The target is a GIY-YIG nuclease family protein from Rhodobacterales.

Target sequence: MARVKESVAVMNGAPHLKLTKGRSAALVQACRIALETGRLEKRQKGTVGSLLELFEETASGHFVEPDPICFVYVHYRDSQPDVCKIGHARDLDKRLSRNTDMTEPLKRAAAWEFGSVKEAMKQEDMARSLFQPYGAGGTEWVLASAPTVVDHLVGLWGPPSGL

Starting minibinder sequence: SEEERREELERILDEIIEDLSEFLTFMAKLGKRKGLPLEDIENALKFITEAYKNYIVNDAYPEWSDEEKEEAKEIIDEIYEEVLKEFRRRNR

This is the structural model for those sequences.
């Protein structure tokens, strides 16, 4: 069993930082040494520096944890094969159960994981904009079949998560 | 003993795997939260990986043999590659 592959999979699923200030000190110091001695473009130096500052603030416990991972999903009904719903959720199983009505359950065609709720919402908005809305404004439903939407989104985001 | 030395090396490598896996993964998530271009995030992960390799072999464990240092650097590179693979899969 690959220890590295397992560890990375666990960390991708983690909702918050487990590293403490003490345990992260070596990592932060390594980056500081490299920033002081390395030749970087101004943008790259700024990016690493900003991320280190935000990490240290998070690790100190002075700030709210980062936005949790979140999914964009495609749900549909068998009775309406020419439309589907594009939405976001932190918990796909809970969202599917909430979307299921008493007479016809929704089905999940696909879902993609994103690093934050904010990013998932941005991608959700973009994905909806690619298709004609189904119904009056403000709806989450698009006038395109789930297979059509999924094929397009695979082209943009790659294969769906966990599916 | 040589057995004790190997057991200590394995413990340290396990700590490196846990710490670096979390650090790189979380830095990628922070970069996405800030809305940074994906290329900039990937470049930062590479930079961090190279920085940590140098720190481990030059500063933290300068007394390790060349073989032990190479083993550690290979593991650190594996962590980077797996984190990058998962990052690209999730974000294209």
């Amino acid at each position: 069993m690959a220890r590295v592959k397992e560890s990375v999979a666990v960390m991708n699923g983690a909702p918050h930082l487990k590293l403490t200030k003490g345990r992260s000190a070596a990592l932060v110091q390594a980056c500081r040494i490299a920033l002081e001695t390395g030749r970087l473009e101004k943008r790259q130096k700024g990016t690493v520096g900003s991320l280190l500052e935000l990490f240290e603030e998070t690790a100190s416990g002075h700030f709210v944890e980062p936005d949790p991972i979140c999914f964009v999903y495609v749900h549909y009904r068998d009775s309406q094969p020419d439309v589907c719903k594009i939405g976001h959720a932190r918990d796909l199983d809970k969202r599917l159960s909430r979307n299921t009505d008493m007479t016809e359950p929704l089905k999940r065609a696909a879902a993609w994981e994103f690093g934050s709720v904010k990013e998932a919402m941005k991608q959700e908005d973009m994905a909806r904009s690619l298709f004609q809305p189904y119904g009056a404004g403000g709806t989450e439903w698009v006038l395109a079949s789930a297979p059509t939407v999924v094929d397009h989104l695979v082209g943009l985001w790659g294969p769906p998560s966990g599916l | 003993s040589e057995e004790e030395r190997r057991e200590e090396l394995e413990r340290i490598l396990d700590e490196i795997i846990e710490d670096l896996s979390e650090f790189l993964t979380f830095m990628a998530k922070l970069g996405k939260r800030k809305g940074l271009p994906l290329e900039d995030i990937e470049n930062a992960l590479k930079f961090i990986t190279e920085a940590y390799k140098n720190y481990i072999v030059n500063d933290a464990y300068p007394e390790w043999s060349d073989e032990e240092k190479e083993e550690a650097k290979e593991i650190i590179d594996e962590i980077y590659e797996e984190v990058l693979k998962e990052f690209r899969r999730r974000n294209r």

Nothing here was measured: every structure and every outcome is a computed prediction.

The first design changed binder phenylalanine 26 to isoleucine and lysine 29 to arginine, and it ranked higher than the start. Ile26 stayed against target Leu17 and Phe55 but traded Thr58 for Leu19, a natural neighbour for an aliphatic side chain. Arg29 kept the lysine's hydrogen bonds to the target backbone at Met11, Asn12 and Ala14, reached Leu17 and Pro66, and formed a salt bridge with Glu65. Either edit may have helped, and both entered the running best.

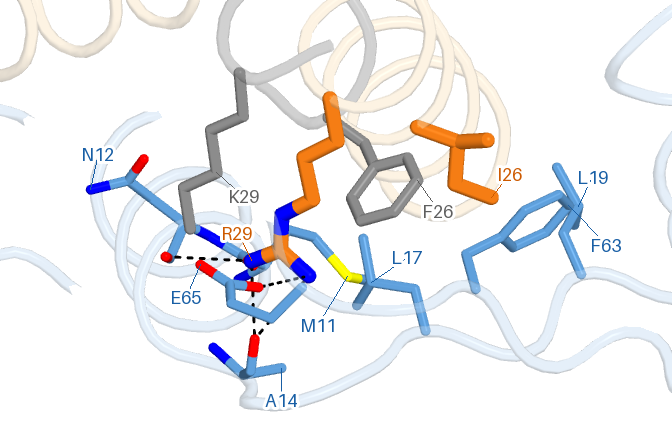
Lysine 29 to arginine and phenylalanine 26 to isoleucine near target Met11, Leu17, Leu19 and Glu65, with old side chains gray, new ones orange and target residues blue. Here and below, any dashes link polar atoms that lie close in one sampled model; only those that persist from model to model count as bonds in the text.

Changing phenylalanine 47 to valine and glutamate 82 to aspartate left the rank about level. On the binder's second helix, Val47 still met target Leu40, Gln44 and Val48 but fell short of Ala34 and Leu35. On the third, Asp82 kept target Val8 and lost Lys5. The shorter pair seemed tolerated but was not retained.

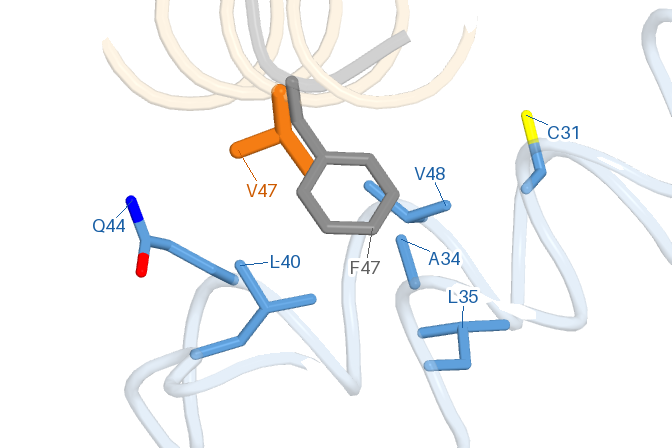
Phenylalanine 47 to valine, with target Ala34, Leu35, Leu40 and Val48.

With glutamate 82 to alanine and arginine 90 to glutamate, the modelled interaction got weaker. Ala82 lost target Lys5, as the aspartate had, and also gave up its charge. Arg90 had rested against target Ile69 and Gly115 and bonded to the backbone of Asn12 and Gly115, whereas Glu90 only hydrogen-bonded to Asn12. The cost could not be assigned to either edit.

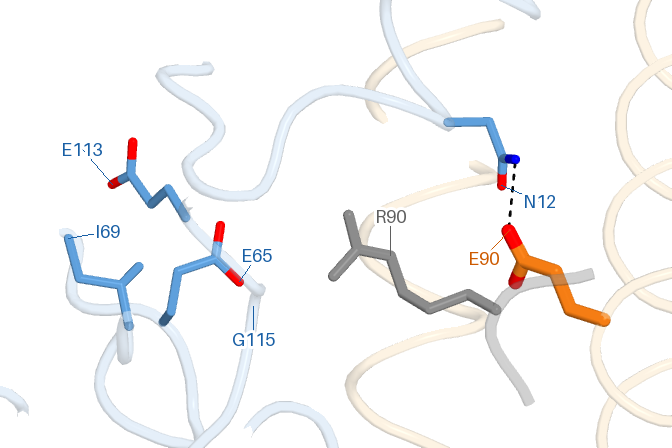
Arginine 90 to glutamate, with target Asn12, Ile69 and Gly115.

Glutamate 22 to alanine, together with isoleucine 48 to methionine, made the modelled interaction stronger. Ala22 kept only target Met11, giving up Leu17, Leu19, a hydrogen bond to the Lys18 backbone and a salt bridge with Arg23. Met48 extended beyond target Cys31 to Val48, Leu51 and Leu52. Filling that hydrophobic patch may have outweighed the losses, or removing a charge from nonpolar surroundings may itself have helped. This became the running best.

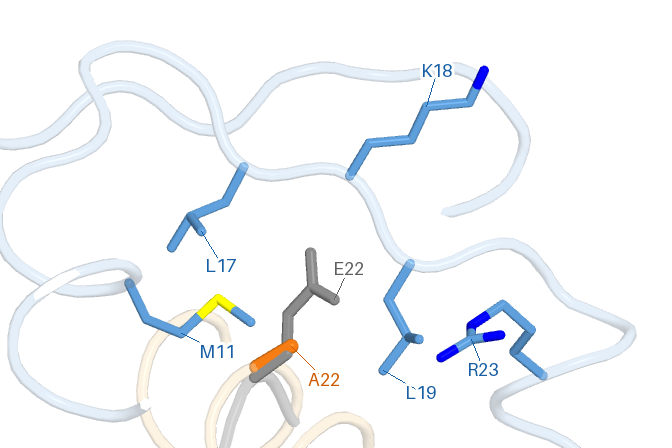
Glutamate 22 to alanine, with target Met11, Leu17, Leu19 and Arg23.

The next design, methionine 27 to phenylalanine with aspartate 40 to lysine, ranked lower. Phe27 added target Leu52 to Leu51 and Phe55, but binder Phe23 and Met48 lost contacts in the same area, suggesting crowding by the rigid ring. Lys40 gave up the salt bridge with target Arg43 and only grazed Thr47. Its positive charge may also have been unwelcome near that arginine.

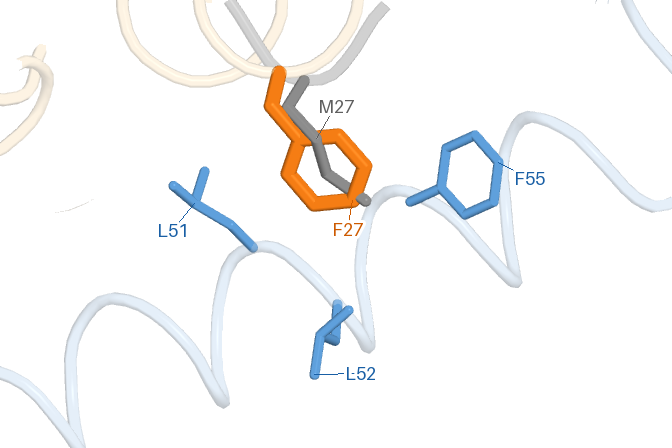
Methionine 27 to phenylalanine, with target Leu51, Leu52 and Phe55.

Leucine 30 to methionine and phenylalanine 47 to histidine made little difference to the rank. Met30 kept target Leu54 and Phe55 and added Leu51 and Val64. The more polar His47 lost target Ala34, Leu35 and Val48, touching Leu40 and Gln44 instead. A gain and a loss may have cancelled, and the running best stood.

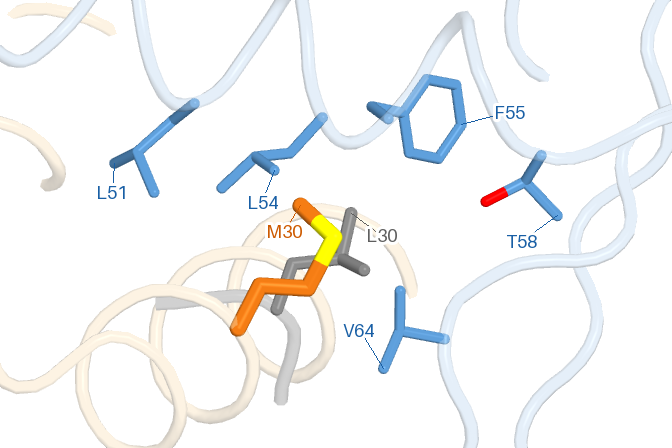
Leucine 30 to methionine, with target Leu51, Leu54, Phe55 and Val64.

The rank also held steady with tyrosine 52 to valine and arginine 90 to aspartate, and neither was kept. Val52 met target Leu27 as the tyrosine had, so that contact needed no ring. Asp90 lost target Gly115 but hydrogen-bonded to Asn12. Evidently an acid at binder position 90 did not always bring a penalty.

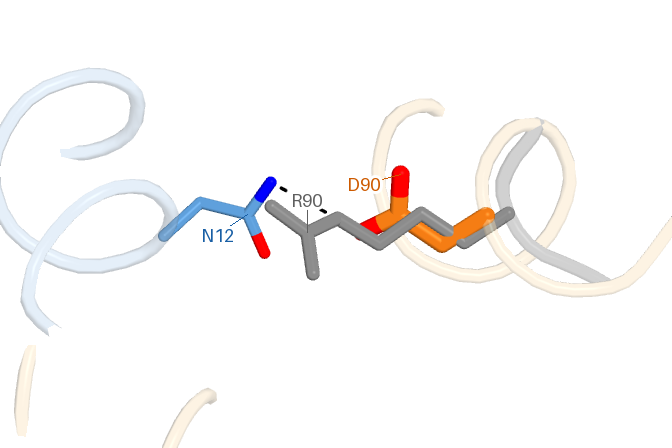
Arginine 90 to aspartate near target Asn12, with the old binder overlaid on the new pose.

When isoleucine 26 went to threonine and tyrosine 55 to methionine, the design ranked lower. Thr26 kept target Phe55 but exchanged Leu17 for Val64, while Met55 preserved the tyrosine's contacts with target Ala26 and Ala30. A smaller, hydroxyl-bearing side chain in a hydrophobic site was a plausible cause, although losing the tyrosine ring could have mattered too.

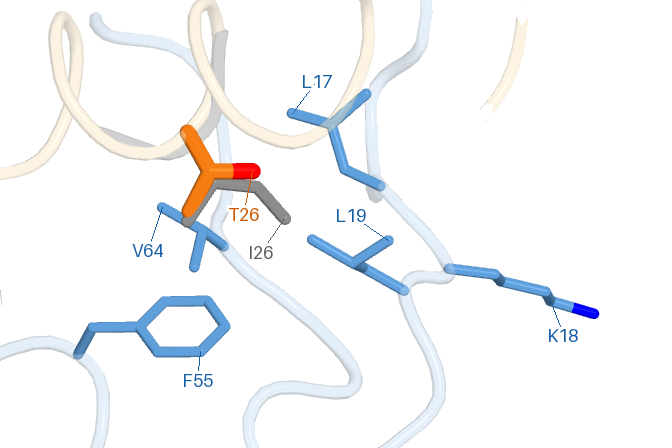
Isoleucine 26 to threonine, with target Leu17, Leu19, Phe55 and Val64.

Leucine 20 to methionine plus aspartate 40 to glycine ranked about the same and was not adopted. Met20 settled against target Leu27, which the leucine had only brushed. Gly40 lost the salt bridge with target Arg43, so that bridge was either dispensable or offset by the methionine.

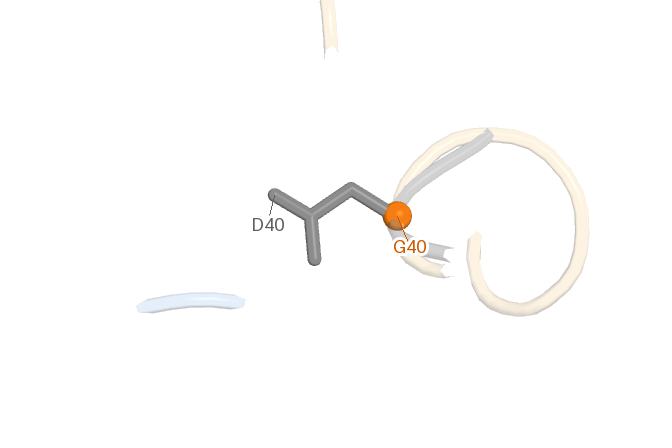
Aspartate 40 to glycine, with the old binder overlaid on the new pose and no target residue near enough to draw.

After tyrosine 52 to glutamate and isoleucine 56 to valine, the design ranked higher and became the running best. Glu52 touched target Leu27 just as the tyrosine had, and neither side chain at binder position 56 had a consistent target partner. Elsewhere, binder Tyr55 gained target Ile33 and binder Arg90 formed a salt bridge with target Glu113. Similar shifts had appeared in designs that did not rise, so the contacts left this gain unexplained.

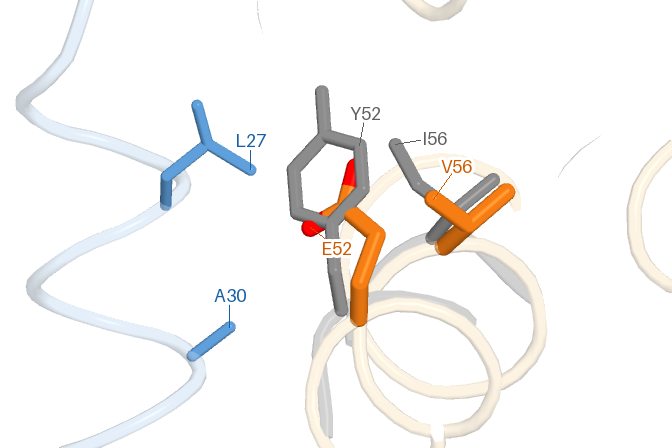
Tyrosine 52 to glutamate and isoleucine 56 to valine, with target Leu27 and Ala30.

Leucine 30 to lysine with alanine 51 to methionine made the modelled interaction much weaker. Lys30 stayed against target Leu54 and Phe55, lost Phe63 and hydrogen-bonded to Thr58, probably poor compensation for putting a charge among hydrophobic groups. Met51 added target Cys31 to Ala30, but its bulk may have displaced binder Phe23, which lost Cys31.

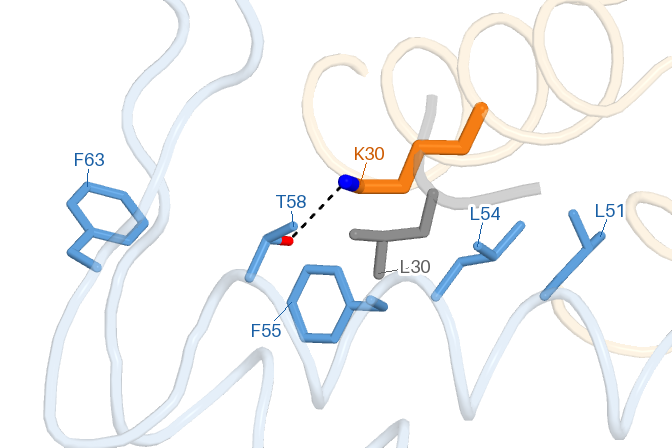
Leucine 30 to lysine, with target Leu54, Phe55, Thr58 and Phe63.

A design carrying isoleucine 26 to valine and methionine 27 to isoleucine ranked far lower. Val26 kept target Leu17, Leu19 and Phe55 and swapped Phe63 for Val64, while Ile27 kept target Leu51 and Phe55. Such similar contacts hardly explained so large a drop. Valine may have underfilled its site, or branched isoleucine may have fitted less well than flexible methionine.

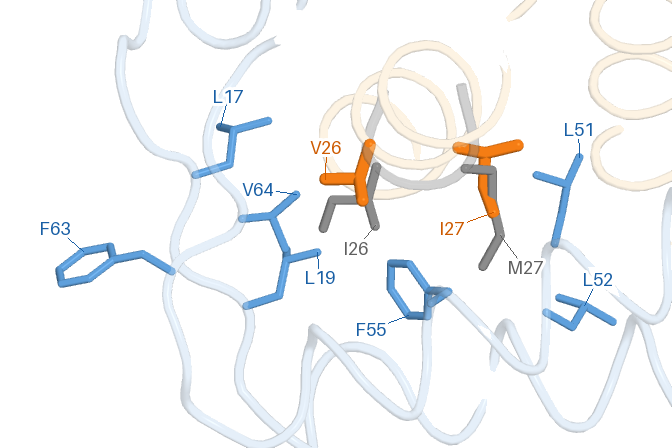
Isoleucine 26 to valine and methionine 27 to isoleucine, with target Leu17, Leu51, Phe55 and Phe63.

Asparagine 43 to isoleucine and glutamate 86 to aspartate lowered the rank. Ile43 pressed against target Gln44, which the asparagine had only skimmed, and Asp86 added a hydrogen bond to its contact with target Asn12. These apparent gains did not account for the result, though binder Ser21, Thr25 and Tyr55 lost contacts elsewhere.

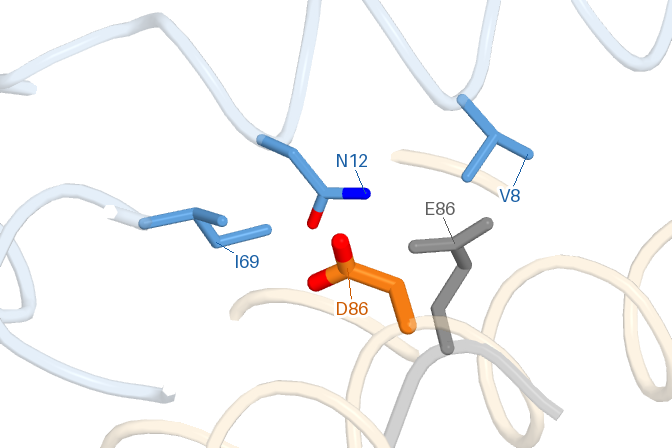
Glutamate 86 to aspartate, with target Val8, Asn12 and Ile69.

The modelled interaction got weaker with phenylalanine 23 to tyrosine and glutamate 52 to alanine. Tyr23 retained target Leu19, Leu27 and Phe55 but lost Cys31, and its hydroxyl found no hydrogen-bond partner on the target. Ala52 scarcely reached target Leu27. Either change could have loosened the fit around that leucine.

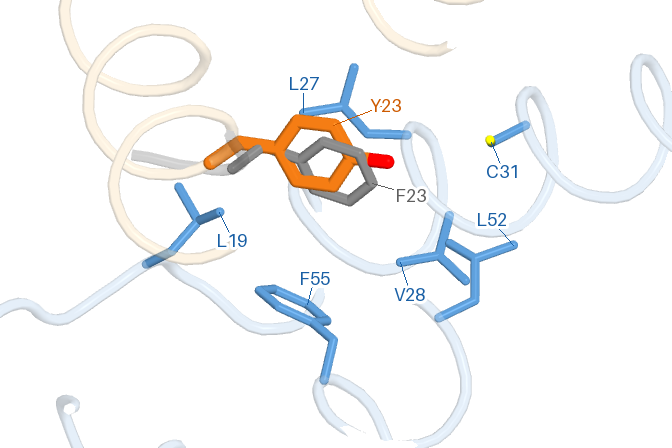
Phenylalanine 23 to tyrosine, with target Leu19, Leu27, Cys31 and Phe55.

Glutamate 18 to lysine and glutamate 86 to lysine left the rank essentially unchanged and were not carried forward. Lys18 lost the salt bridge with target Arg23 and made only glancing contact with Ser7 and Met11, while Lys86 still touched target Asn12. The tolerance may have reflected binder Asp19 remaining paired with Arg23.

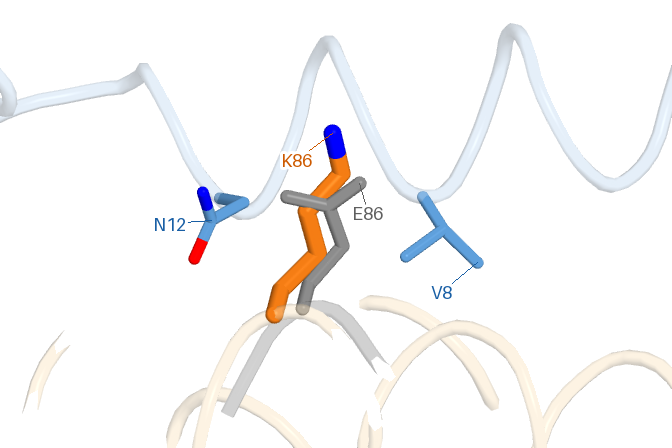
Glutamate 86 to lysine, with target Val8 and Asn12.

Phenylalanine 23 to tyrosine, this time with glutamate 78 to methionine, ranked lower. Tyr23 kept all the phenylalanine's partners, including target Cys31, and Met78 added target Met1 to Val4. Both designs with Tyr23 had fallen, which suggested a cost for placing a hydroxyl in this nonpolar site, although the edit was never tested alone.

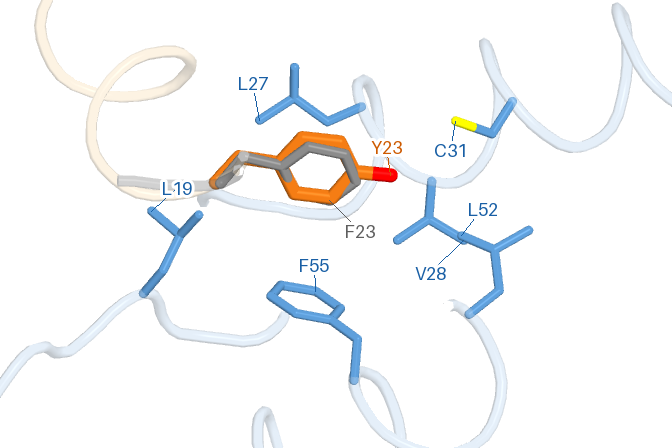
Phenylalanine 23 to tyrosine, with target Leu19, Leu27, Val28, Cys31 and Phe55.

With isoleucine 17 to leucine and aspartate 19 to isoleucine, the design ranked far lower. Ile17 had lain against target Arg3 and Val4, and Asp19 had formed a salt bridge with target Arg23. The edits reshaped one side chain and removed the other's charge, but the complex could not be modelled reliably, so the new contacts and the cause remained unknown.

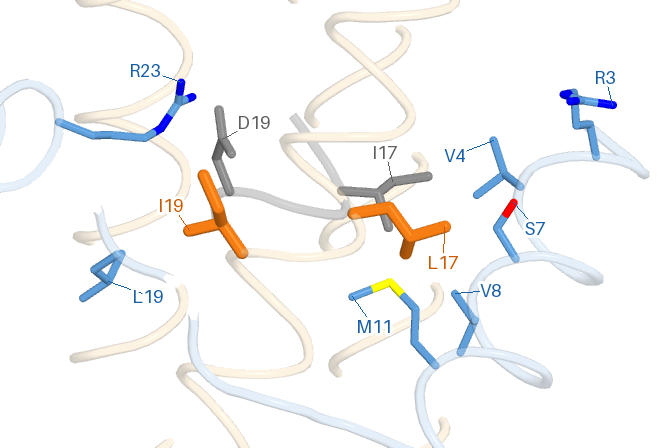
Isoleucine 17 to leucine and aspartate 19 to isoleucine, with target Arg3, Val4, Leu19 and Arg23.

The best design overall was the running best established by tyrosine 52 to glutamate and isoleucine 56 to valine, which also carried Ala22, Ile26, Arg29 and Met48. It ranked far higher than the start, and its interface was predicted with confidence.

Its sequence: SEEERREELERILDEIIEDLSAFLTIMARLGKRKGLPLEDIENALKFMTEAEKNYVVNDAYPEWSDEEKEEAKEIIDEIYEEVLKEFRRRNR

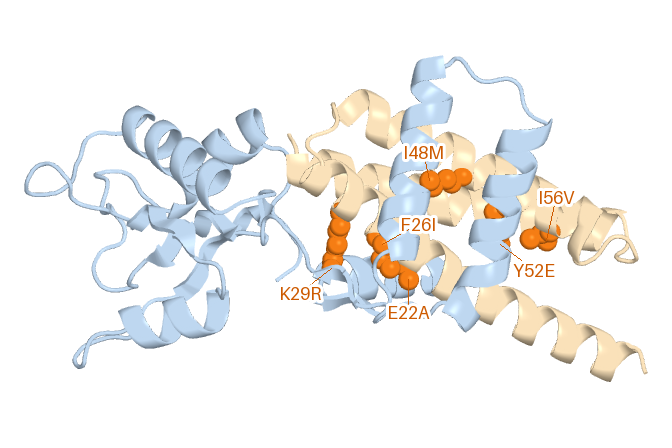
The whole final complex, with the target pale blue, the binder pale orange and side chains that differ from the start as orange spheres.

For this target, the predictions favored a closely fitted hydrophobic core. Binder Phe23, Ile26, Met27 and Leu30 surrounded target Phe55 and reached Leu17, Leu19, Leu27, Leu51, Leu54 and Phe63, while binder Met48 covered target Cys31, Val48 and Leu51. Around that core, they favored a small side chain at binder position 22 and an arginine at 29 that could engage both the target backbone and Glu65. Binder Ile17 and Asp19, facing target Val4 and Arg23, appeared worth preserving. Binder positions 18, 40, 47, 52, 82, 86 and 90 each accepted some substitution.

Because edits came in pairs, the warnings were inferences too. The predictions argued against polar or charged groups at binder positions 23, 26 and 30, a smaller side chain at 26, a ring or early branch at 27, and added bulk at 51. Extra contacts alone were no guarantee of a stronger modelled interaction.